# Mutating a minibinder against a HAD family hydrolase

The target is a HAD family hydrolase from Candidatus Bathyarchaeota archaeon.

Target sequence: MPRMIRWRIDLMDAIVVDIDDTIIDTERRRHAAWCRVLGREIPRQEVESQGSWEILRKYAFSNRKVWEKFWMLTLCIEEGGVDLIELDRPIPHASKVLQNWSKNYKLIYLTGRTENMRQLTLDELGKFGFPTHKADLEMFTLNDWMNYFSSQSSAVETRSMLFSKILKRYNVIRVVDDYPDFFAAYRKHPVPDKVGMLRKNRFSPQDYLANGATRVVENWIQLSVQ

Starting binder sequence: SRRARIERLRRKLRRLVKRIGEGDPELILEIMEVLVEYASLARDREVQREEARLLSDLMKAARGSPEEREKARREVERFLEKVDR

This is the structural model for those sequences.
């Protein structure tokens, strides 16, 4: 009996890629946002080596208003935040690898950036040479942000819901992300290639693998053989 | 079309903004979502900056006093006057 492929098999093969700190270095923007909301200069290495919750706890004693203000700036829900985007830098080699992948795969950016940043994000991706034509950009809603504000586990659940929506439309063969906790969202699904992009200043390879990454790479050069 | 979508969003925004004083956080969230779509169609960095400022005012209004809601209403109405043709 011939194996006829049905319309579920008709789904186009796709690669899902996170944006912030996976293909775009946002450390400078986050550092500037922290200095502004704290009203003081903090060392850049604090931002490089720690998560935002740790910085909030250390410098603002977990103050909710400071936390919200920081996110409003970094998500461009505050006027000054829009100008801080110019501080972002491309992560080396990422655009070249993604351009190569886009020849044979649907490319889908999945980001915790909120919908108000859509055009700003497309402009930034284009400026840095990332594929945008025929690529999809999946973003958090402003309501998702409000839920995220409450806890890190809410961000994992929101990422999982967005990822599930992508899986209804595409055969996802690879996901790439720098944040170990998000692999808990991806492990629920049969994606054969779950790639952790190592943030060596904050995490170890085991942090990714324990949450369901299938492999960990140190840089985009290690993905360039595709 | 883009022009038709912009006009539809303007009309929706005018209807919703009149209700800011009700203090309904879901209404304010809806206003914010309409602004986001409107600004994305404009493709103008200055409009995006103004959108960010309005979103900040609306966030304050969602949790805030009647005075903060009235400020947000005035700022959205002022924005609509600027884009009225």
């Amino acid at each position: 009996m011939p194996r006829m492929i049905r319309w579920r098999i008709d789904l186009m093969d796709a690669i899902v890629v996170d944006i912030d700190d996976t293909i775009i270095d946002t450390e400078r923007r986050r550092h500037a946002a922290w200095c502004r909301v704290l009203g003081r200069e903090i060392p850049r290495q604090e931002v490089e080596s720690q998560g935002s919750w740790e910085i909030l706890r250390k410098y603002a004693f977990s103050n909710r208003k400071v936390w919200e203000k920081f996110w409003m700036l970094t998500l461009c829900i505050e006027e000054g935040g829009v100008d801080l985007i110019e501080l972002d830098r491309p992560i080396p080699h990422a655009s070249k690898v993604l351009q190569n992948w886009s020849k044979n795969y649907k490319l889908i950016y999945l980001t915790g950036r909120t919908e108000n940043m859509r055009q700003l994000t497309l402009d930034e991706l284009g400026k840095f040479g990332f594929p945008t034509h025929k690529a999809d950009l999946e973003m958090f809603t402003l309501n998702d942000w409000m839920n995220y504000f409450s806890s890190q586990s809410s961000a994992v659940e929101t990422r999982s819901m967005l990822f599930s929506k992508i899986l209804k439309r595409y055969n996802v063969i690879r996901v790439v992300d720098d944040y170990p906790d998000f692999f808990a969202a991806y492990r629920k699904h049969p994606v054969p290639d779950k790639v952790g992009m190592l943030r060596k200043n904050r995490f170890s390879p085991q942090d990714y693998l324990a949450n369901g990454a299938t492999r960990v790479v140190e840089n985009w050069i290690q993905l360039s053989v595709q | 079309s883009r022009r038709a979508r912009i006009e539809r969003l303007r009309r929706k925004l005018r209807r919703l903004v009149k209700r800011i004083g009700e203090g309904d956080p879901e209404l304010i969230l809806e206003i914010m979502e309409v602004l986001v779509e409107y600004a994305s169609l404009a493709r103008d960095r200055e409009v995006q900056r103004e959108e960010a400022r309005l979103l900040s005012d609306l966030m304050k209004a969602a949790r805030g006093s009647p005075e903060e809601r009235e400020k947000a209403r005035r700022e959205v109405e002022r924005f609509l006057e600027k884009v009225d043709r």

None of these binders was made or tested; their structures and binding effects are all predictions.

## Candidate 1

Is binding to the target diminished in the L29Y/V36Q/R63I variant?

Prediction: Yes, greatly diminished. In the parent sequence (the best design so far), helix 2 residues L29 and V36 rest against target L142/N143 and E115/N116, respectively, while R63 on helix 3 forms a salt bridge with target E68. The mutations add bulk and polarity to helix 2 and remove that charge pair. The candidate has no reliable modelled placement, and no single mutation can be blamed.

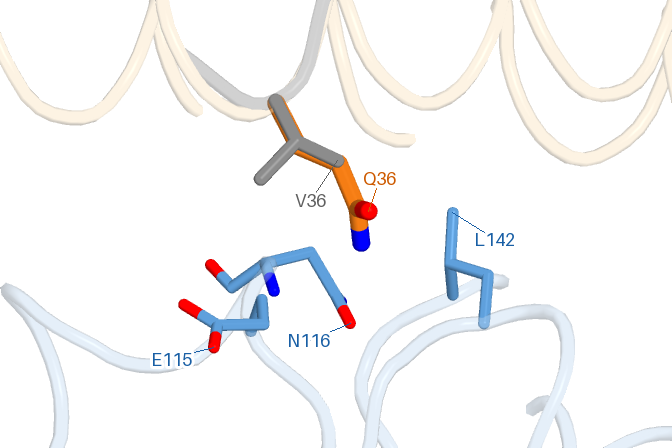
V36Q, overlaid on the parent's pose, near target E115, N116 and L142, with the old side chain gray, the new one orange and target residues blue. Each close-up shows one of several predicted models, with close polar atoms joined by dashes; only those that persist from model to model count as bonds in the text.

## Candidate 2

Which label fits S56G: beneficial, detrimental or neutral?

Prediction: Beneficial, by a wide margin. On helix 3, glycine gives up serine's hydrogen bond to target E78 but keeps the backbone hydrogen bond to target I77. Binder A52 gains packing against target C76 and a backbone hydrogen bond to E78, and binder R53 reaches target E79. Removing the side chain probably lets the helix settle closer to this target loop. S56G joins the parent sequence.

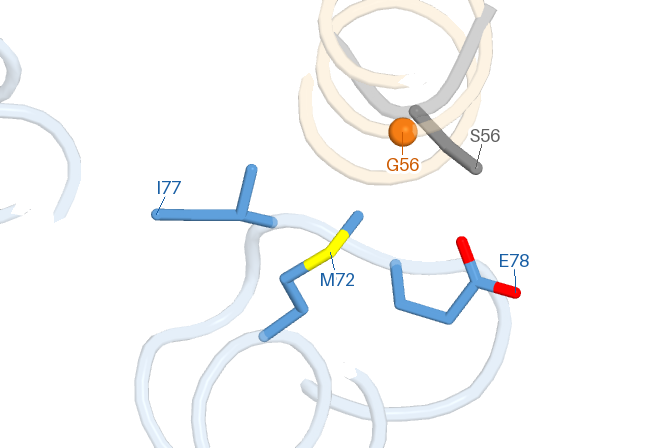
S56G beside target M72, I77 and E78.

## Candidate 3

Does M32I/V36A/R63E favour or disfavour binding?

Prediction: It strongly disfavours binding. On helix 2, I32 keeps methionine's contact with target L142, while A36 shifts from target N116 to L142. E63 loses the salt bridge to target E68, which now shares its charge. Binder A39 and S40 gain contacts, but A52 loses its hold on target C76 and E78, suggesting an unhelpful shift in pose.

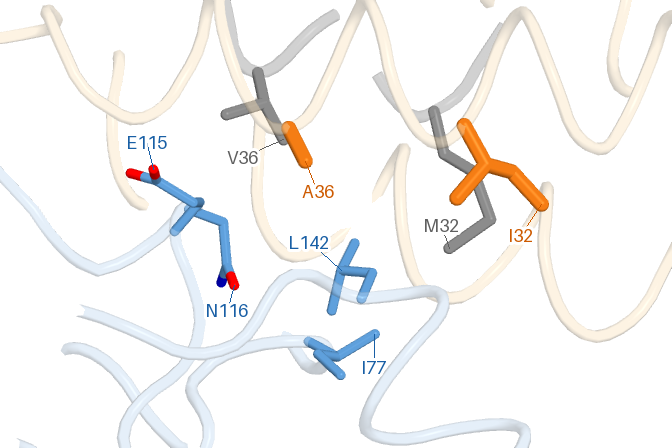
V36A and M32I with target I77, E115, N116 and L142.

## Candidate 4

What is the binding outcome of L29F/M59L?

Prediction: A large reduction. The aromatic F29 meets target M146 instead of N143, while L59 on helix 3 keeps methionine's partners, target M72 and M146. Binder A52 and K60 lose their backbone hydrogen bond and salt bridge, respectively, to target E78. Reshaping the hydrophobic contacts may therefore disturb the polar ones nearby.

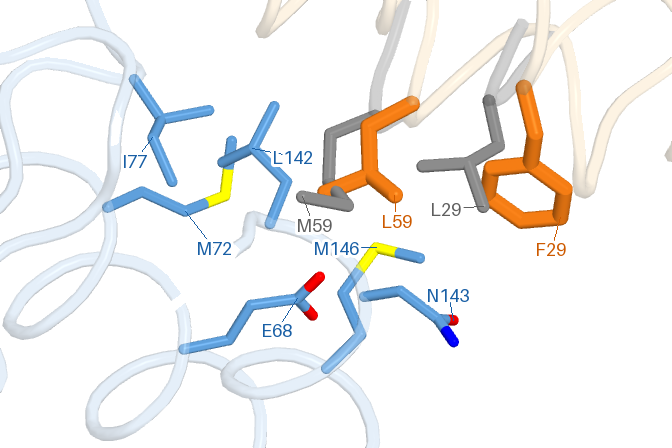
M59L and L29F with target M72, L142, N143 and M146.

## Candidate 5

Does L29Q/R45V/A52R leave affinity intact?

Prediction: No, affinity drops sharply, and no dependable pose emerges. Q29 puts a polar group where leucine meets target N143, and V45 on helix 3 cannot replace arginine's salt bridge to target E86. R52 brings a long side chain to where alanine nestles against target C76, so crowding may contribute.

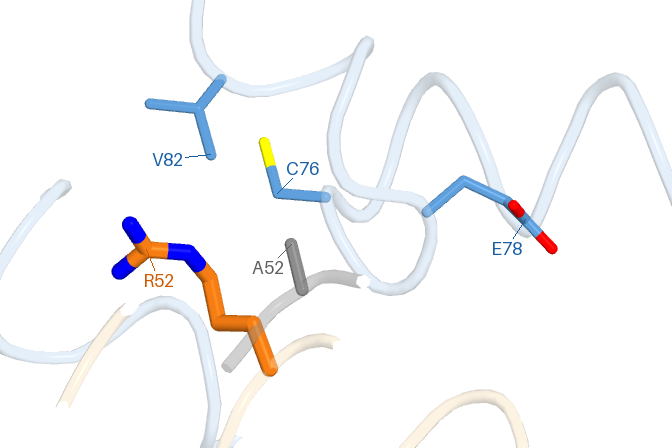
A52R near target C76, E78 and V82.

## Candidate 6

Is G56K/K60Y/R63N likely to strengthen binding?

Prediction: No, it probably weakens it greatly. K56 takes over the salt bridge to target E78 from K60, whose replacement, tyrosine, leans on target M72. N63 loses target E68. The backbone hydrogen bonds from binder positions 56 and 52 to target I77 and E78 both disappear. A new charge pair apparently cannot make up for the lost close fit.

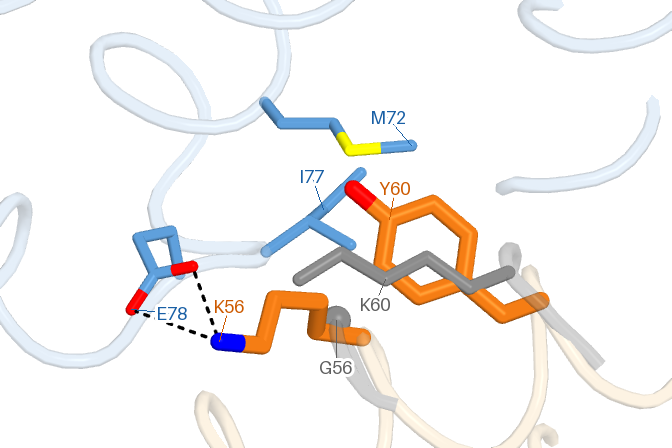
G56K and K60Y beside target M72, I77 and E78.

## Candidate 7

Is binding diminished in the L29H/R45Y/R63E variant?

Prediction: Yes, severely. Histidine replaces the leucine against target N143, and both arginines that pair with target E86 and E68 are removed. Losing positive charge opposite these acids is a plausible cause, but the candidate's placement is too uncertain to assign new contacts.

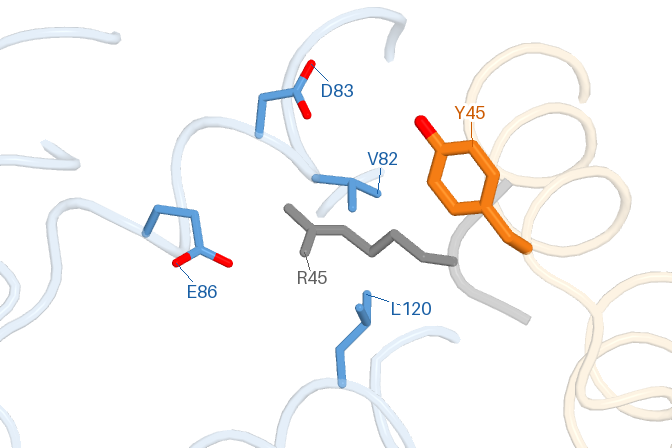
R45Y, overlaid on the parent's pose, near target V82, D83, E86 and L120.

## Candidate 8

Is M32L/R45E/A52R beneficial, detrimental or neutral?

Prediction: Highly detrimental, with no trustworthy pose. L32 preserves the hydrophobic character of the residue facing target L142. E45, however, turns attraction to target E86 into likely repulsion, and R52 again puts bulk beside target C76. Either could explain the loss.

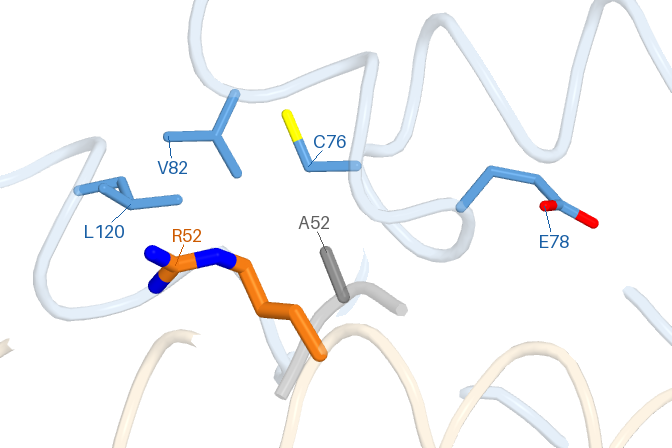
A52R near target C76, E78, V82 and L120.

## Candidate 9

Does R10K/V36A/G56S favour or disfavour binding?

Prediction: It disfavours binding considerably. Binder position 10, on helix 1, makes no lasting target contact with either side chain. A36 keeps target N116 and adds L142. S56 recovers its hydrogen bond to target E78, but binder A52 loses its contacts with C76 and E78. This mirrors candidate 2, making serine the likeliest cause, although it is not isolated here.

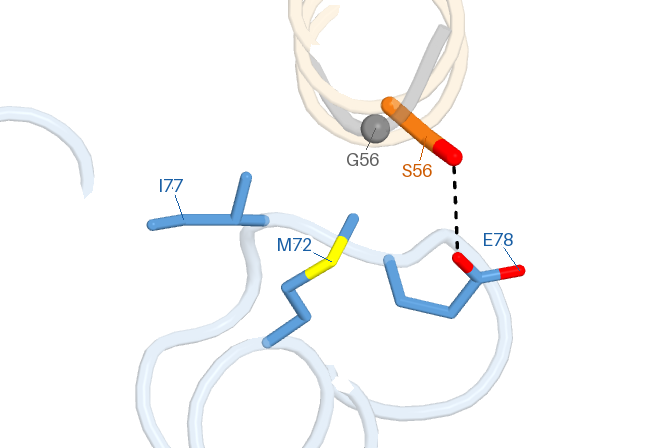
G56S beside target M72, I77 and E78.

## Candidate 10

What is the binding outcome of R53M?

Prediction: A reduction. On helix 3, methionine lies against target E79 just as arginine does, and binder M59 gains a contact with target I77. Packing therefore does not explain the decline. Arginine's positive charge may suit this acidic loop even without a salt bridge.

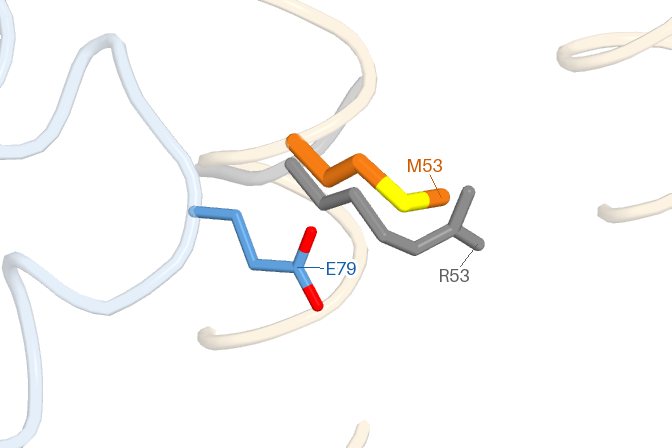
R53M beside target E79.

## Candidate 11

Does L29Q/R49E/K60M leave affinity intact?

Prediction: No, affinity falls steeply, and the binder cannot be placed reliably. In the parent sequence, R49 on helix 3 lies against target V82 and pairs with D83, while K60 pairs with target E78. Reversing one charge and removing the other probably suits this acidic surface poorly. The polar Q29, replacing leucine at target N143, may also contribute.

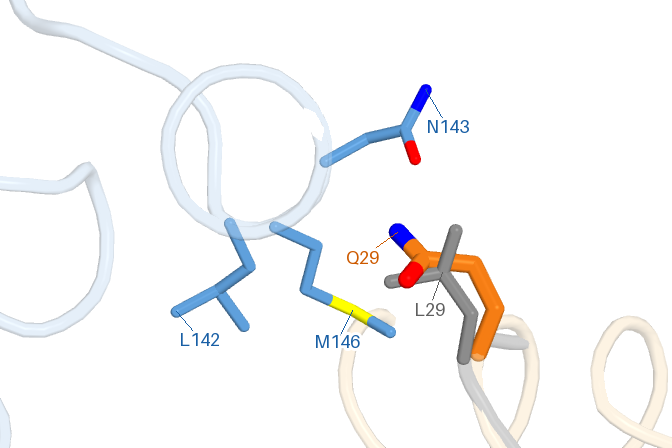
L29Q, overlaid on the parent's pose, near target L142, N143 and M146.

## Candidate 12

Is K60R/A62R likely to strengthen binding?

Prediction: Yes, likely. R60 preserves the salt bridge to target E78. Further along helix 3, R62 reaches target M146, where alanine makes no stable contact. Binder L29 and M32 also gain M146, and M59 gains target F149. This broader packing seems to outweigh losing the salt bridge between binder R63 and target E68. Both mutations enter the parent sequence, their separate effects unknown.

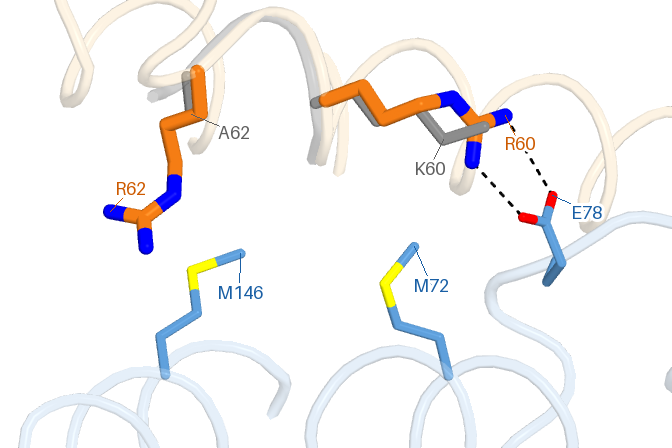
K60R and A62R with target M72, E78 and M146.

## Candidate 13

Is binding diminished in the L55W variant?

Prediction: Yes, drastically. L55 on helix 3 sits against both target I77 and N116, and tryptophan alone is enough to leave the binder without a credible pose. The space probably accommodates leucine but not a rigid double ring.

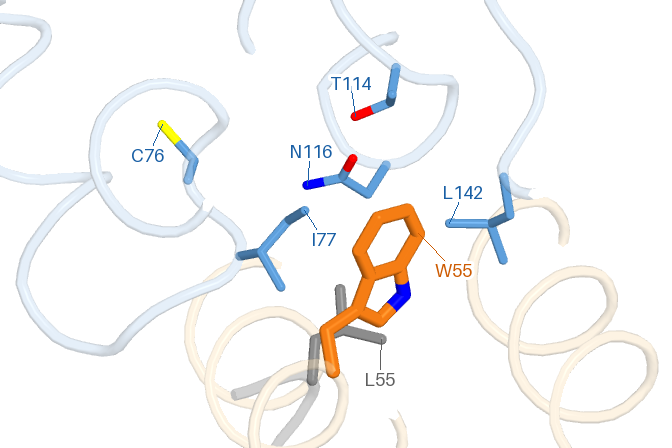
L55W among target C76, I77, T114, N116 and L142.

## Candidate 14

Which label fits L29Y/A52S/R60F: beneficial, detrimental or neutral?

Prediction: Markedly detrimental. Y29 keeps target M146 but loses N143. S52 hydrogen-bonds to the backbone of target C76 and E78, replacing alanine's packing and backbone-to-backbone bond. F60 trades the salt bridge to target E78 for contact with M72. The new interactions appear to be poor substitutes, though their individual costs are unresolved.

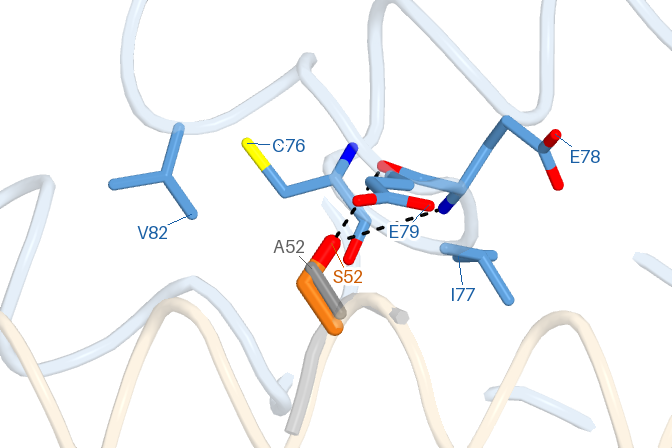
A52S beside target C76, I77, E78, E79 and V82.

## Candidate 15

Does R43T/R49F/R62H favour or disfavour binding?

Prediction: It strongly disfavours binding. In the loop before helix 3, T43 loses arginine's glancing contact with target Q119. F49 covers target V82 and D83 but cannot form a salt bridge, while H62 retains target M146. Binder R45 also loses a salt bridge to target D123, and A52 loses target C76. Stripping positive charge from this face probably contributes.

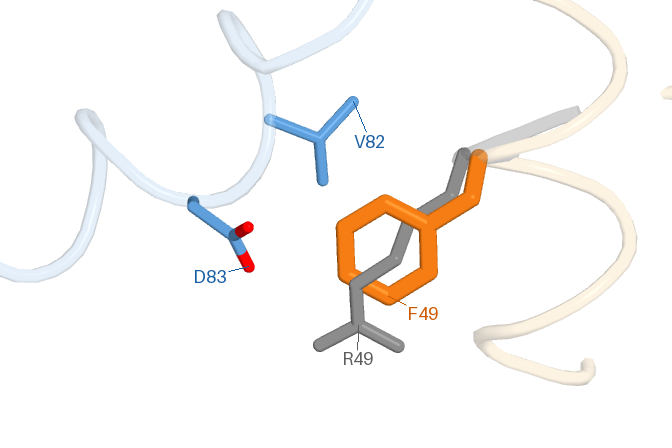
R49F beside target V82 and D83.

## Candidate 16

What is the binding outcome of V36A/A42L/M59V?

Prediction: An improvement. A36 keeps target N116 but releases E115, and V59 keeps target M72 but releases M146 and F149. Position 42 on helix 2 has no persistent target contact before or after. Meanwhile, binder L29 gains target L142 as M32 loses it, R43 settles against target Q119, and R63 regains its salt bridge to target E68. The smaller side chains may allow better seating, but none of the mutations is isolated. All three are carried forward.

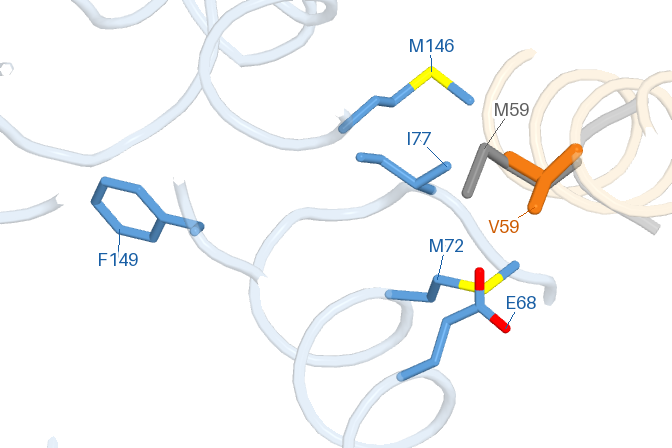
M59V with target E68, M72, I77, M146 and F149.

## The best design

Candidate 16 is the best overall, predicted to bind far better than the starting binder. It carries V36A, A42L, S56G, M59V, K60R and A62R.

Final binder sequence: SRRARIERLRRKLRRLVKRIGEGDPELILEIMEVLAEYASLLRDREVQREEARLLGDLVRARRGSPEEREKARREVERFLEKVDR

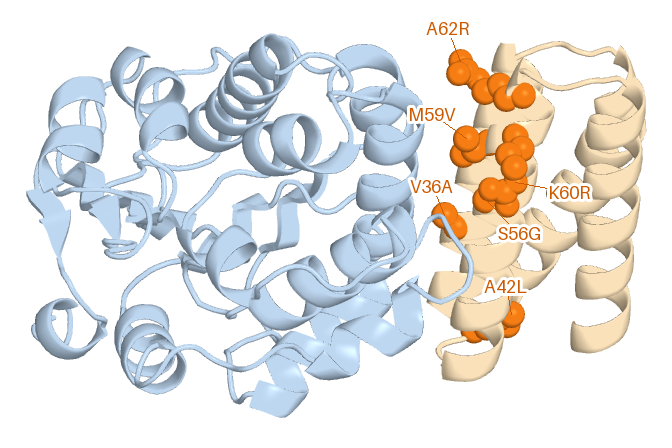
The final complex, with the target pale blue, the binder pale orange and side chains that differ from the start as orange spheres.

## What this target wants from a binder

The predictions favour a helix lying close against the target's C76–E79 loop. Binder G56 and A52 make backbone hydrogen bonds there, with the clearest evidence supporting glycine at 56. Leucine at 55 fits against target I77 and N116.

They also favour positive charge facing the target's acids: binder R45 with E86, R49 with D83, R53 with E79 and R60 with E78. Binder R63 pairs with target E68, although candidate 12 improves without that bridge.

Moderate or small nonpolar side chains complete the preferred interface: binder L29 on target L142 and N143, M32 on M146, A36 on N116 and V59 on M72. Binder R62 adds packing on M146. Support for A36 depends on context, since it also appears in two much poorer candidates.

The predictions argue against serine at binder position 56, tryptophan at 55 and methionine at 53. Less certainly, because they occur only in combinations, they disfavour larger residues at 52, lysine at 56, aromatic or polar replacements at 29, and neutral or acidic residues at 45, 49, 60 and 63.